The site on this excisionase family DNA binding protein from Deinococcus yavapaiensis KR-236 posed a problem of mixed chemistry. Acidic and basic side chains shared the surface with hydroxyls and hydrophobic groups, so a binder had to suit both charges and compensate polar groups for the water it displaced.

Target sequence: MSDGVPNVLSLSVTADVLGVSYETLRGQADRGHVACVQFTPRGKRWVRREEVERLARMLHVIPDFSHAL

Starting nanobody (VHH): QVQLQESGGGLVQAGGSLRLSCAASERFDDFDITGWFRQGPGKEREFAAAISWSGRRTYYADSVKGRFTISRDNDKNTVYLQMNSLKPDDTAVYYCAAALEDPGPGPDKSRFYDYWGQGTQVTVSS

A model of the two together, with the target as the first chain:
């Protein structure tokens, strides 16, 4: 990755990048409002960088990807 | 495949202190949260404390708040539970547990923890 940011971020890291509380983001993901990827059944939910950027635009925030490093 | 190993348990007089350690066989960075549950004689296993991988979120059961402090050293792949002002009621087997995704605070979250240690006995005498 040219800037060192991973292609997928955990919900925890995504919340930090977007400047929202983890509890809020987890709730939104539970309600289907955050596109998540799971690499194993019932495994950890990951958010693709593209989706993090979409969420940032929707929220009108500048994402701080230094939290993903 | 991940193995968690607790250490630091033992016998201590009321008012005393102990520090528990939990080391993992692999890096903790895949685990959103690591924490401690405990089971006293004749009691259900209960949540004690947990810390997120980043260290930015910590959770404590009301019964230990102010007396126990959870911390982590990511370079050593280890989570610590500093237990001060110990009481006989703190007597329990303490289990380290880790979850891939933080399930949030709450007393009934043990089912969301994916990996568990074997437990270490803490006995607090009068």
């Amino acid at each position: 990755m040219s800037d060192g940011v991973p292609n997928v971020l955990s919900l925890s890291v995504t919340a930090d990048v977007l400047g929202v509380s983890y509890e809020t983001l987890r709730g939104q993901a539970d309600r289907g409002h955050v596109a998540c990827v799971q690499f194993t059944p019932r495994g950890k939910r990951w958010v693709r960088r593209e989706e993090v950027e979409r969420l940032a635009r929707m929220l009108h925030v500048i994402p701080d990807f230094s939290h993903a490093l | 495949q991940v193995q968690l190993q607790e250490s630091g348990g033992g016998l201590v007089q009321a008012g005393g202190s102990l520090r528990l350690s939990c080391a993992a066989s692999e890096r903790f960075d895949d685990f959103d949260i690591t924490g401690w549950f405990r089971q006293g004689p004749g009691k259900e296993r209960e949540f004690a404390a947990a810390i997120s991988w980043s260290g930015r979120r910590t959770y404590y059961a009301d019964s230990v708040k102010g007396r126990f402090t959870i911390s982590r050293d990511n370079d050593k792949n280890t989570v610590y539970l500093q237990m001060n002002s110990l009481k006989p009621d703190d007597t329990a087997v303490y289990y380290c547990a880790a979850a891939l995704e933080d399930p949030g605070p709450g007393p009934d979250k043990s089912r969301f923890y994916d990996y568990w240690g074997q437990g270490t006995q803490v006995t607090v005498s009068s």

All structures and binding outcomes here were computed, and none was measured. Numbering runs sequentially along each chain, not by an antibody scheme.

In the starting model, the nanobody's CDR1 loop met target Ser12 and Lys44, CDR2 met Ser12, Asp16 and Tyr22, and CDR3 met Tyr22, Lys44 and Arg45. Each round altered the best design so far, called the parent sequence.

Round 1, Asp102→Glu in CDR3, brought a decline in predicted affinity from the parent sequence. The longer acid kept its contacts with target Tyr22 and added hydrogen bonds to Ser12 and Arg26. However, the pose shifted, and binder Arg57 came off Tyr22, which may have outweighed new contacts at target Ser10, Ser12 and Val13.

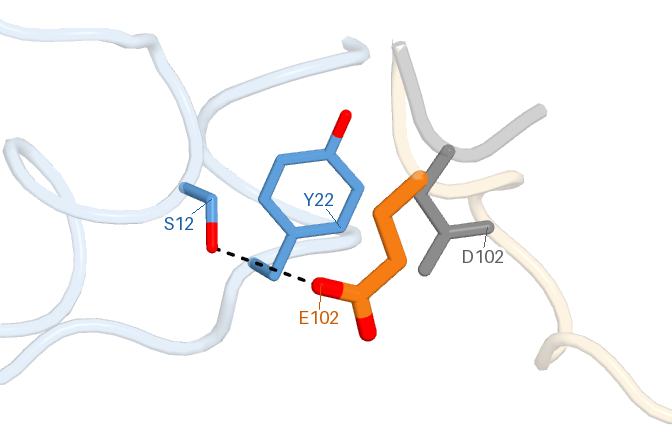
Asp102→Glu, with the old side chain gray, the new one orange, and target Ser12 and Tyr22 blue. Each close-up shows one of several predicted models, with close polar atoms joined by dashes; some don't hold up in repeat predictions, and the text doesn't count them.

In round 2, the modelled outcome of Asp32→Asn in CDR1 with Arg56→Lys and Tyr59→Arg in CDR2 was a large loss of binding. Asp32 had hydrogen-bonded to target Ser12, Arg56 had formed a salt bridge with Asp16, and Tyr59 had grazed Glu23. No reliable complex emerged, and no single change could be blamed.

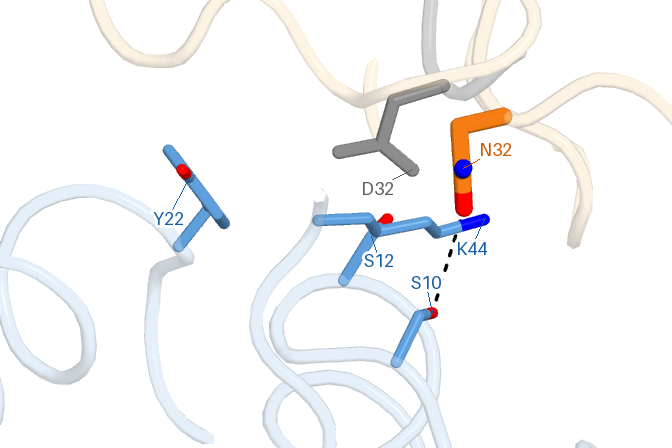
Asp32→Asn beside target Ser10, Ser12, Tyr22 and Lys44.

With Asp102→Arg in round 3, binding was expected to be far poorer. The aspartate had rested against target Tyr22 and made a backbone hydrogen bond to it, whereas the variant could not be placed with confidence. A long, positive side chain probably suited this position badly.

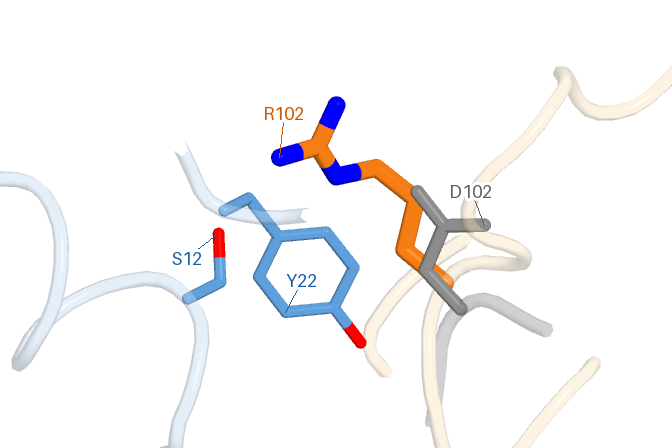
Asp102→Arg beside target Ser12 and Tyr22.

Round 4 made Gly104→Leu in CDR3, and its computed effect on binding was strongly unfavorable. Glycine had only brushed target Arg26, yet leucine left no dependable pose. The loop may have needed glycine's small size or backbone freedom.

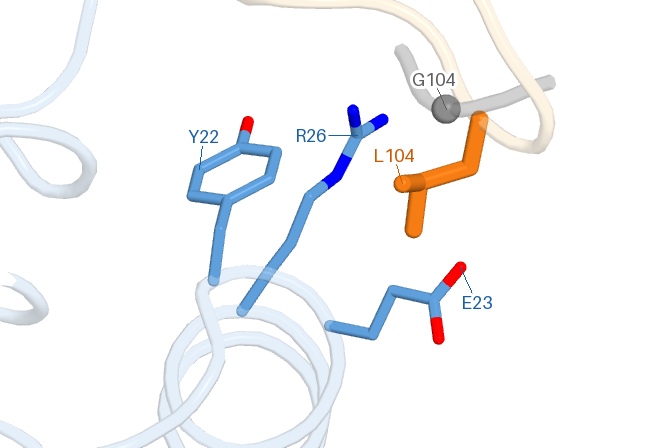
Gly104→Leu near target Tyr22, Glu23 and Arg26.

Round 5 combined Asp30→Leu in CDR1 with Trp53→Tyr and Arg56→Gly in CDR2, and predicted affinity declined. Position 30 kept its backbone hydrogen bond to target Lys44, and neither aromatic at 53 made steady contact. Glycine gave up the salt bridge to target Asp16, a plausible cost, while binder Leu100 stopped packing against Lys44.

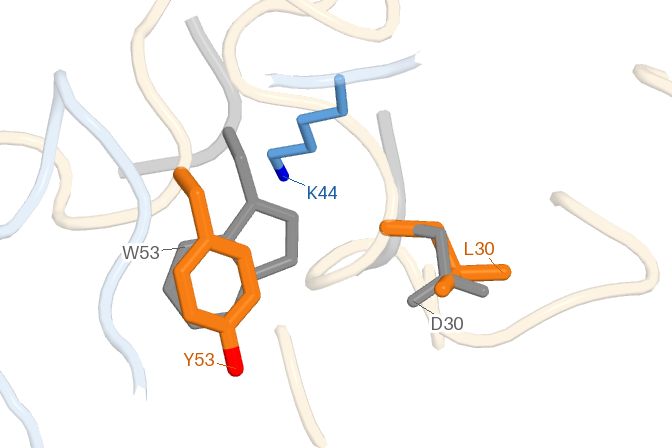
Asp30→Leu and Trp53→Tyr, shown with target Lys44.

The modelled outcome of Gly104→Asn in round 6 was a large loss. Light contact with target Arg26 again gave way to an uncertain pose. Since polar and hydrophobic replacements fared alike, space or loop shape seemed to matter more than polarity.

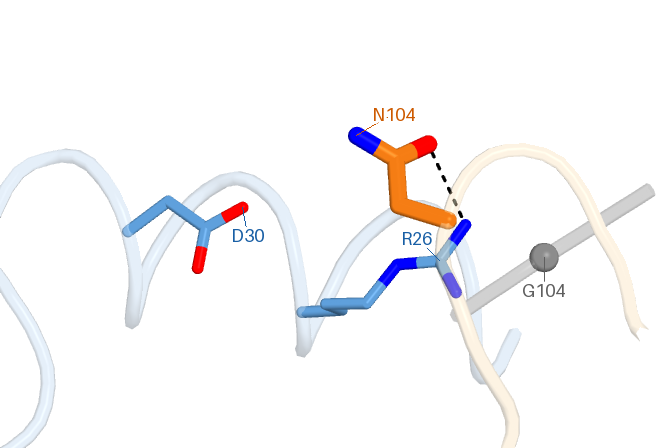
Gly104→Asn near the target's Arg26 and Asp30.

With Phe31→Leu in CDR1 in round 7, binding was expected to be better, and the change entered the parent sequence. Neither residue touched the target steadily, so direct contacts did not explain the gain. The smaller side chain may have helped the loop settle.

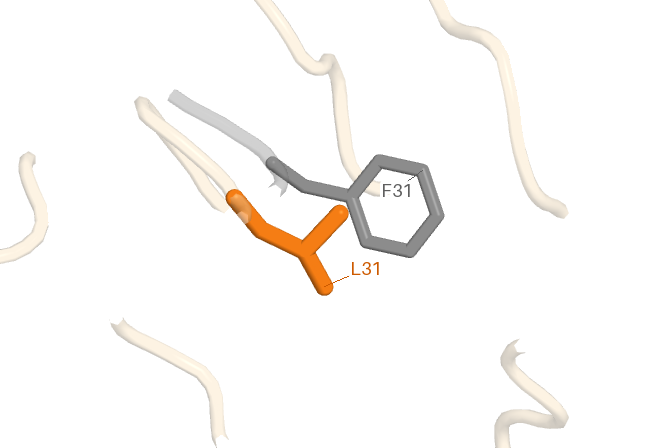
Phe31→Leu, with no target residue close enough to draw.

Round 8 made Pro105→Gly in CDR3, and its computed effect was unfavorable. Proline had only skimmed target Glu23. Glycine formed a backbone hydrogen bond there, but binder Leu100 lost its packing against target Lys44. That loss, or a more flexible loop, may have cost more than the bond returned.

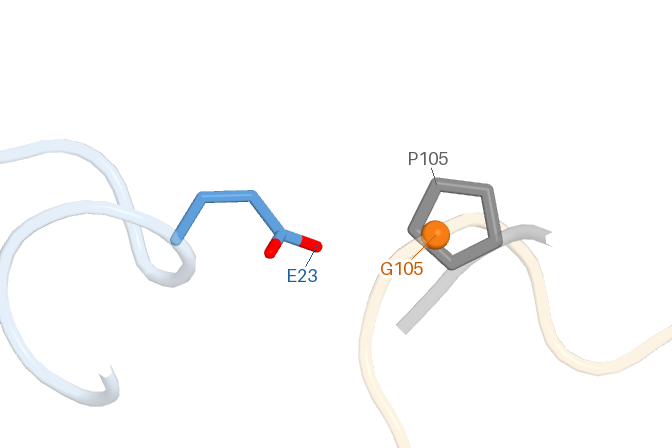
Pro105→Gly beside target Glu23.

Round 9, Pro105→Ala, brought a steep decline in predicted affinity. Alanine skimmed target Glu23 as proline had, and binder Leu100 again lost its packing against Lys44. It apparently paid the same price as glycine without the compensating hydrogen bond.

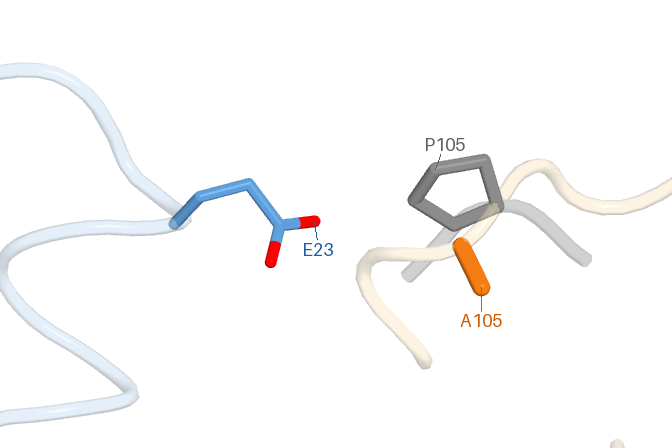
Pro105→Ala beside target Glu23.

In round 10, Asp30→Leu alone left modelled binding about the same, and the parent sequence was retained. The hydrogen bond to target Lys44 survived, as suits a backbone interaction that needs no carboxylate. This suggested that the loss in round 5 had involved the CDR2 changes.

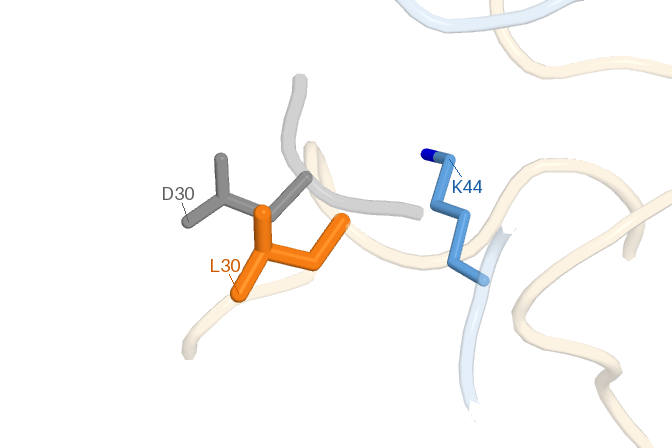
Asp30→Leu beside target Lys44.

With Asp30→Asn, Asp32→Arg and CDR2's Arg57→Lys in round 11, binding was expected to be far poorer. In the parent sequence, Asp32 by now formed a salt bridge with target Lys44, while Arg57 hydrogen-bonded to Ser12 and lay against Tyr22. The variant had no trustworthy pose. Repulsion between Arg32 and Lys44 was plausible, but was not tested alone.

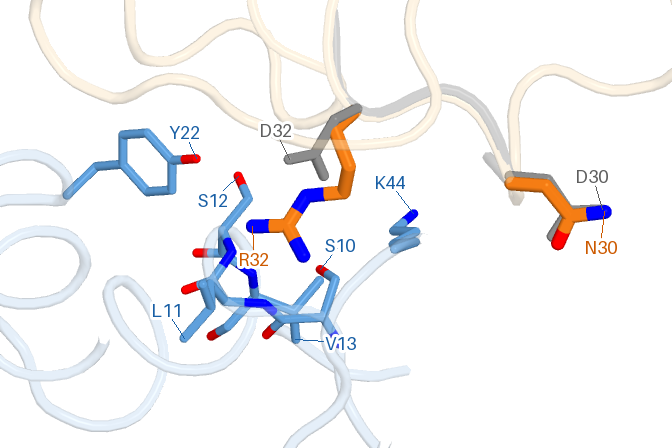
Asp32→Arg and Asp30→Asn, laid onto the earlier pose near target Ser10, Ser12, Tyr22 and Lys44.

Round 12 combined Ser52→Thr and Arg56→Val in CDR2 with Asp102→Glu, and the computed effect was favorable, so all three were carried forward. Thr52 lightly touched target Ser12 and Asp16, where serine had made no steady contact. Val56 traded the salt bridge to Asp16 for packing against it and stayed against His67. Glu102 reached Ser12 with a hydrogen bond and held Tyr22, though the backbone bond to Arg26 that Asp102 had by then acquired was lost.

Elsewhere, binder Asp32 gained contacts with target Ser10 and Ser12, Trp53 met Ala68, and Arg57 left Tyr22. Because Glu102 alone had been unfavorable in round 1, its value probably depended on the accompanying changes or on Leu31.

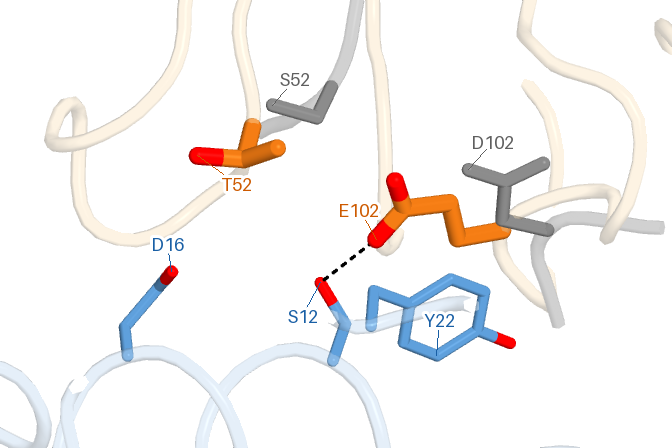
Asp102→Glu and Ser52→Thr with target Ser12, Asp16 and Tyr22.

Round 13 paired Leu100→Val with Pro105→Gly in CDR3, and predicted affinity improved, so both joined the parent sequence. Leu100 had retained only a backbone hydrogen bond to target Lys44. Valine kept that bond and packed against the lysine, which binder Glu101 now also leaned on. Gly105 made a backbone hydrogen bond to target Glu23, where proline had no steady contact. The shorter, branched valine may have allowed this bond without the packing penalty of round 8, although the surrounding sequence also differed.

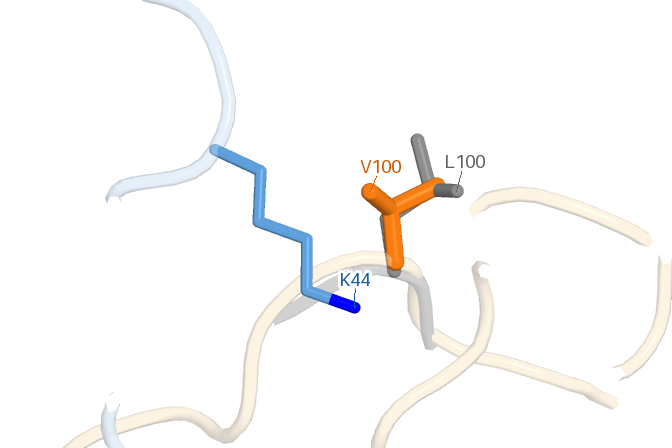
Leu100→Val beside target Lys44.

In round 14, the modelled outcome of Thr52→Asp with Ser54→Leu in CDR2 was a large loss. Thr52 had sat near target Ser12 and Asp16, while Ser54 had hydrogen-bonded to Asp16 and nestled against it and His67. No convincing pose remained. Placing one acid near another, or replacing a small hydroxyl with hydrophobic bulk, could have been responsible.

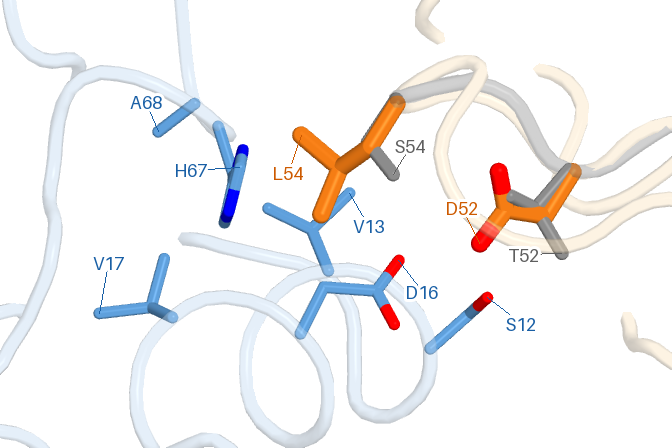
Ser54→Leu and Thr52→Asp, laid onto the earlier pose near target Ser12, Val13, Asp16 and His67.

With CDR1's Ile33→Ala, Trp53→Arg and Glu102→Asp in round 15, binding was expected to be far poorer. Trp53 had covered target Ala68 and Leu69, Glu102 had spanned Ser12 and Tyr22, and Ile33 had made no steady contact. The variant could not be placed reliably, perhaps through lost hydrophobic cover, shorter reach or weaker loop support.

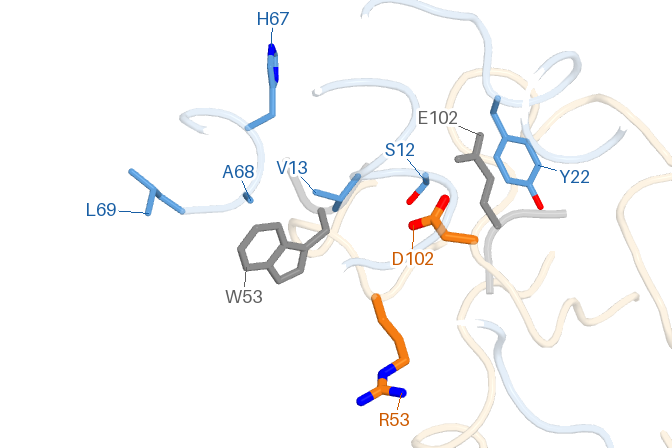
Glu102→Asp and Trp53→Arg with target Ser12, Tyr22, Ala68 and Leu69.

Round 16 made Trp53→Tyr and Ser54→Thr, whose computed effect was roughly neutral, and neither was kept. Tyrosine only brushed target Val13 and Leu69, giving up tryptophan's packing against Ala68 and Leu69. Threonine preserved serine's contacts, including the hydrogen bond to Asp16, and added packing against Val13. A loss and a gain may have cancelled.

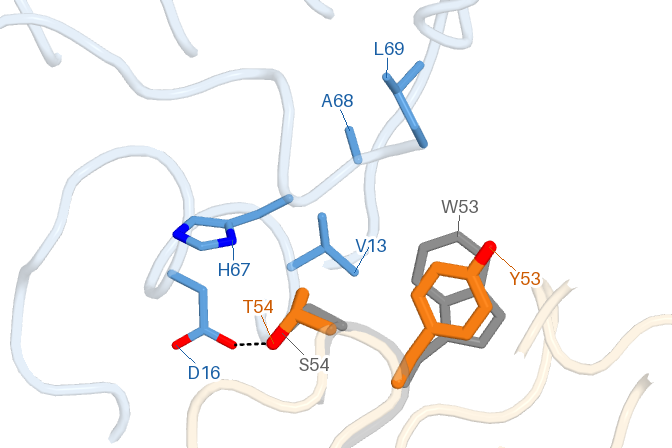
Ser54→Thr and Trp53→Tyr with target Val13, Asp16, His67, Ala68 and Leu69.

Round 17, Leu31→Val with Asp32→Ser, brought a steep decline in predicted affinity. Either residue at 31 merely grazed target Lys44. Serine at 32 lost the salt bridge to Lys44, the hydrogen bond to Ser10 and the packing against Ser12, and binder Asp30 also lost its bond to Lys44. The missing carboxylate was the likelier cause, though it was not isolated.

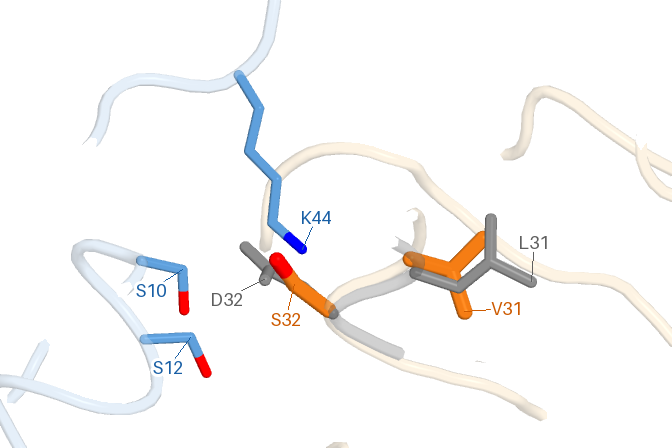
Asp32→Ser and Leu31→Val with target Ser10, Ser12 and Lys44.

In round 18, the modelled outcome of Asp32→Asn, Glu102→Val and Gly105→Tyr was a large loss. These changes neutralized the acid facing target Ser10 and Lys44, removed the one reaching Ser12, and put a bulky ring at the position bonded to Glu23. With no credible pose, their contributions could not be separated.

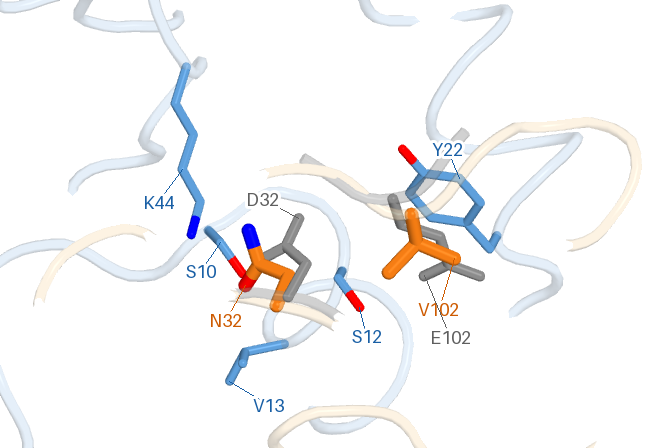
Asp32→Asn and Glu102→Val, laid onto the earlier pose near target Ser10, Ser12, Tyr22 and Lys44.

The best design came from round 13 and was predicted to bind far better than the start, with a confidently modelled interface. It carried Phe31→Leu, Ser52→Thr, Arg56→Val, Leu100→Val, Asp102→Glu and Pro105→Gly.

Final sequence: QVQLQESGGGLVQAGGSLRLSCAASERFDDLDITGWFRQGPGKEREFAAAITWSGVRTYYADSVKGRFTISRDNDKNTVYLQMNSLKPDDTAVYYCAAAVEEPGGGPDKSRFYDYWGQGTQVTVSS

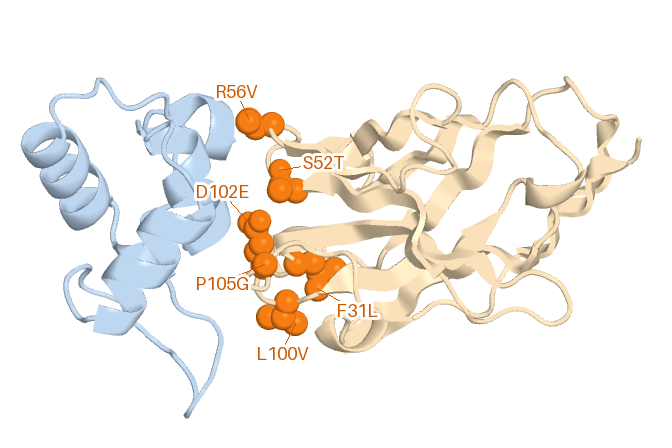
The final complex, with the target pale blue, the binder pale orange and side chains that differ from the start as orange spheres.

The predictions favored a binder with well-placed acids: Asp32 for target Ser10 and Lys44, Glu101 for Arg45 and, in the final context, Glu102 for Ser12 and Tyr22. Around target Asp16, the favored design offered a small hydroxyl at 54, a compact valine at 56 and a salt bridge from Arg57, which also bonded to Ser12. Hydrophobic cover came from Trp53 over target Ala68 and Leu69, with tyrosine tolerated alongside Thr54, and from Val100 against Lys44. Leucine was preferred to phenylalanine at binder position 31, while position 30 acted through its backbone and accepted leucine.

On the binder, the predictions disfavored replacing Gly104, putting arginine at 102 and changing Pro105 alone; Gly105 was favored only alongside Val100. They also went against combinations that removed the acid at 32 or placed an acid and a bulky hydrophobic group beside target Asp16.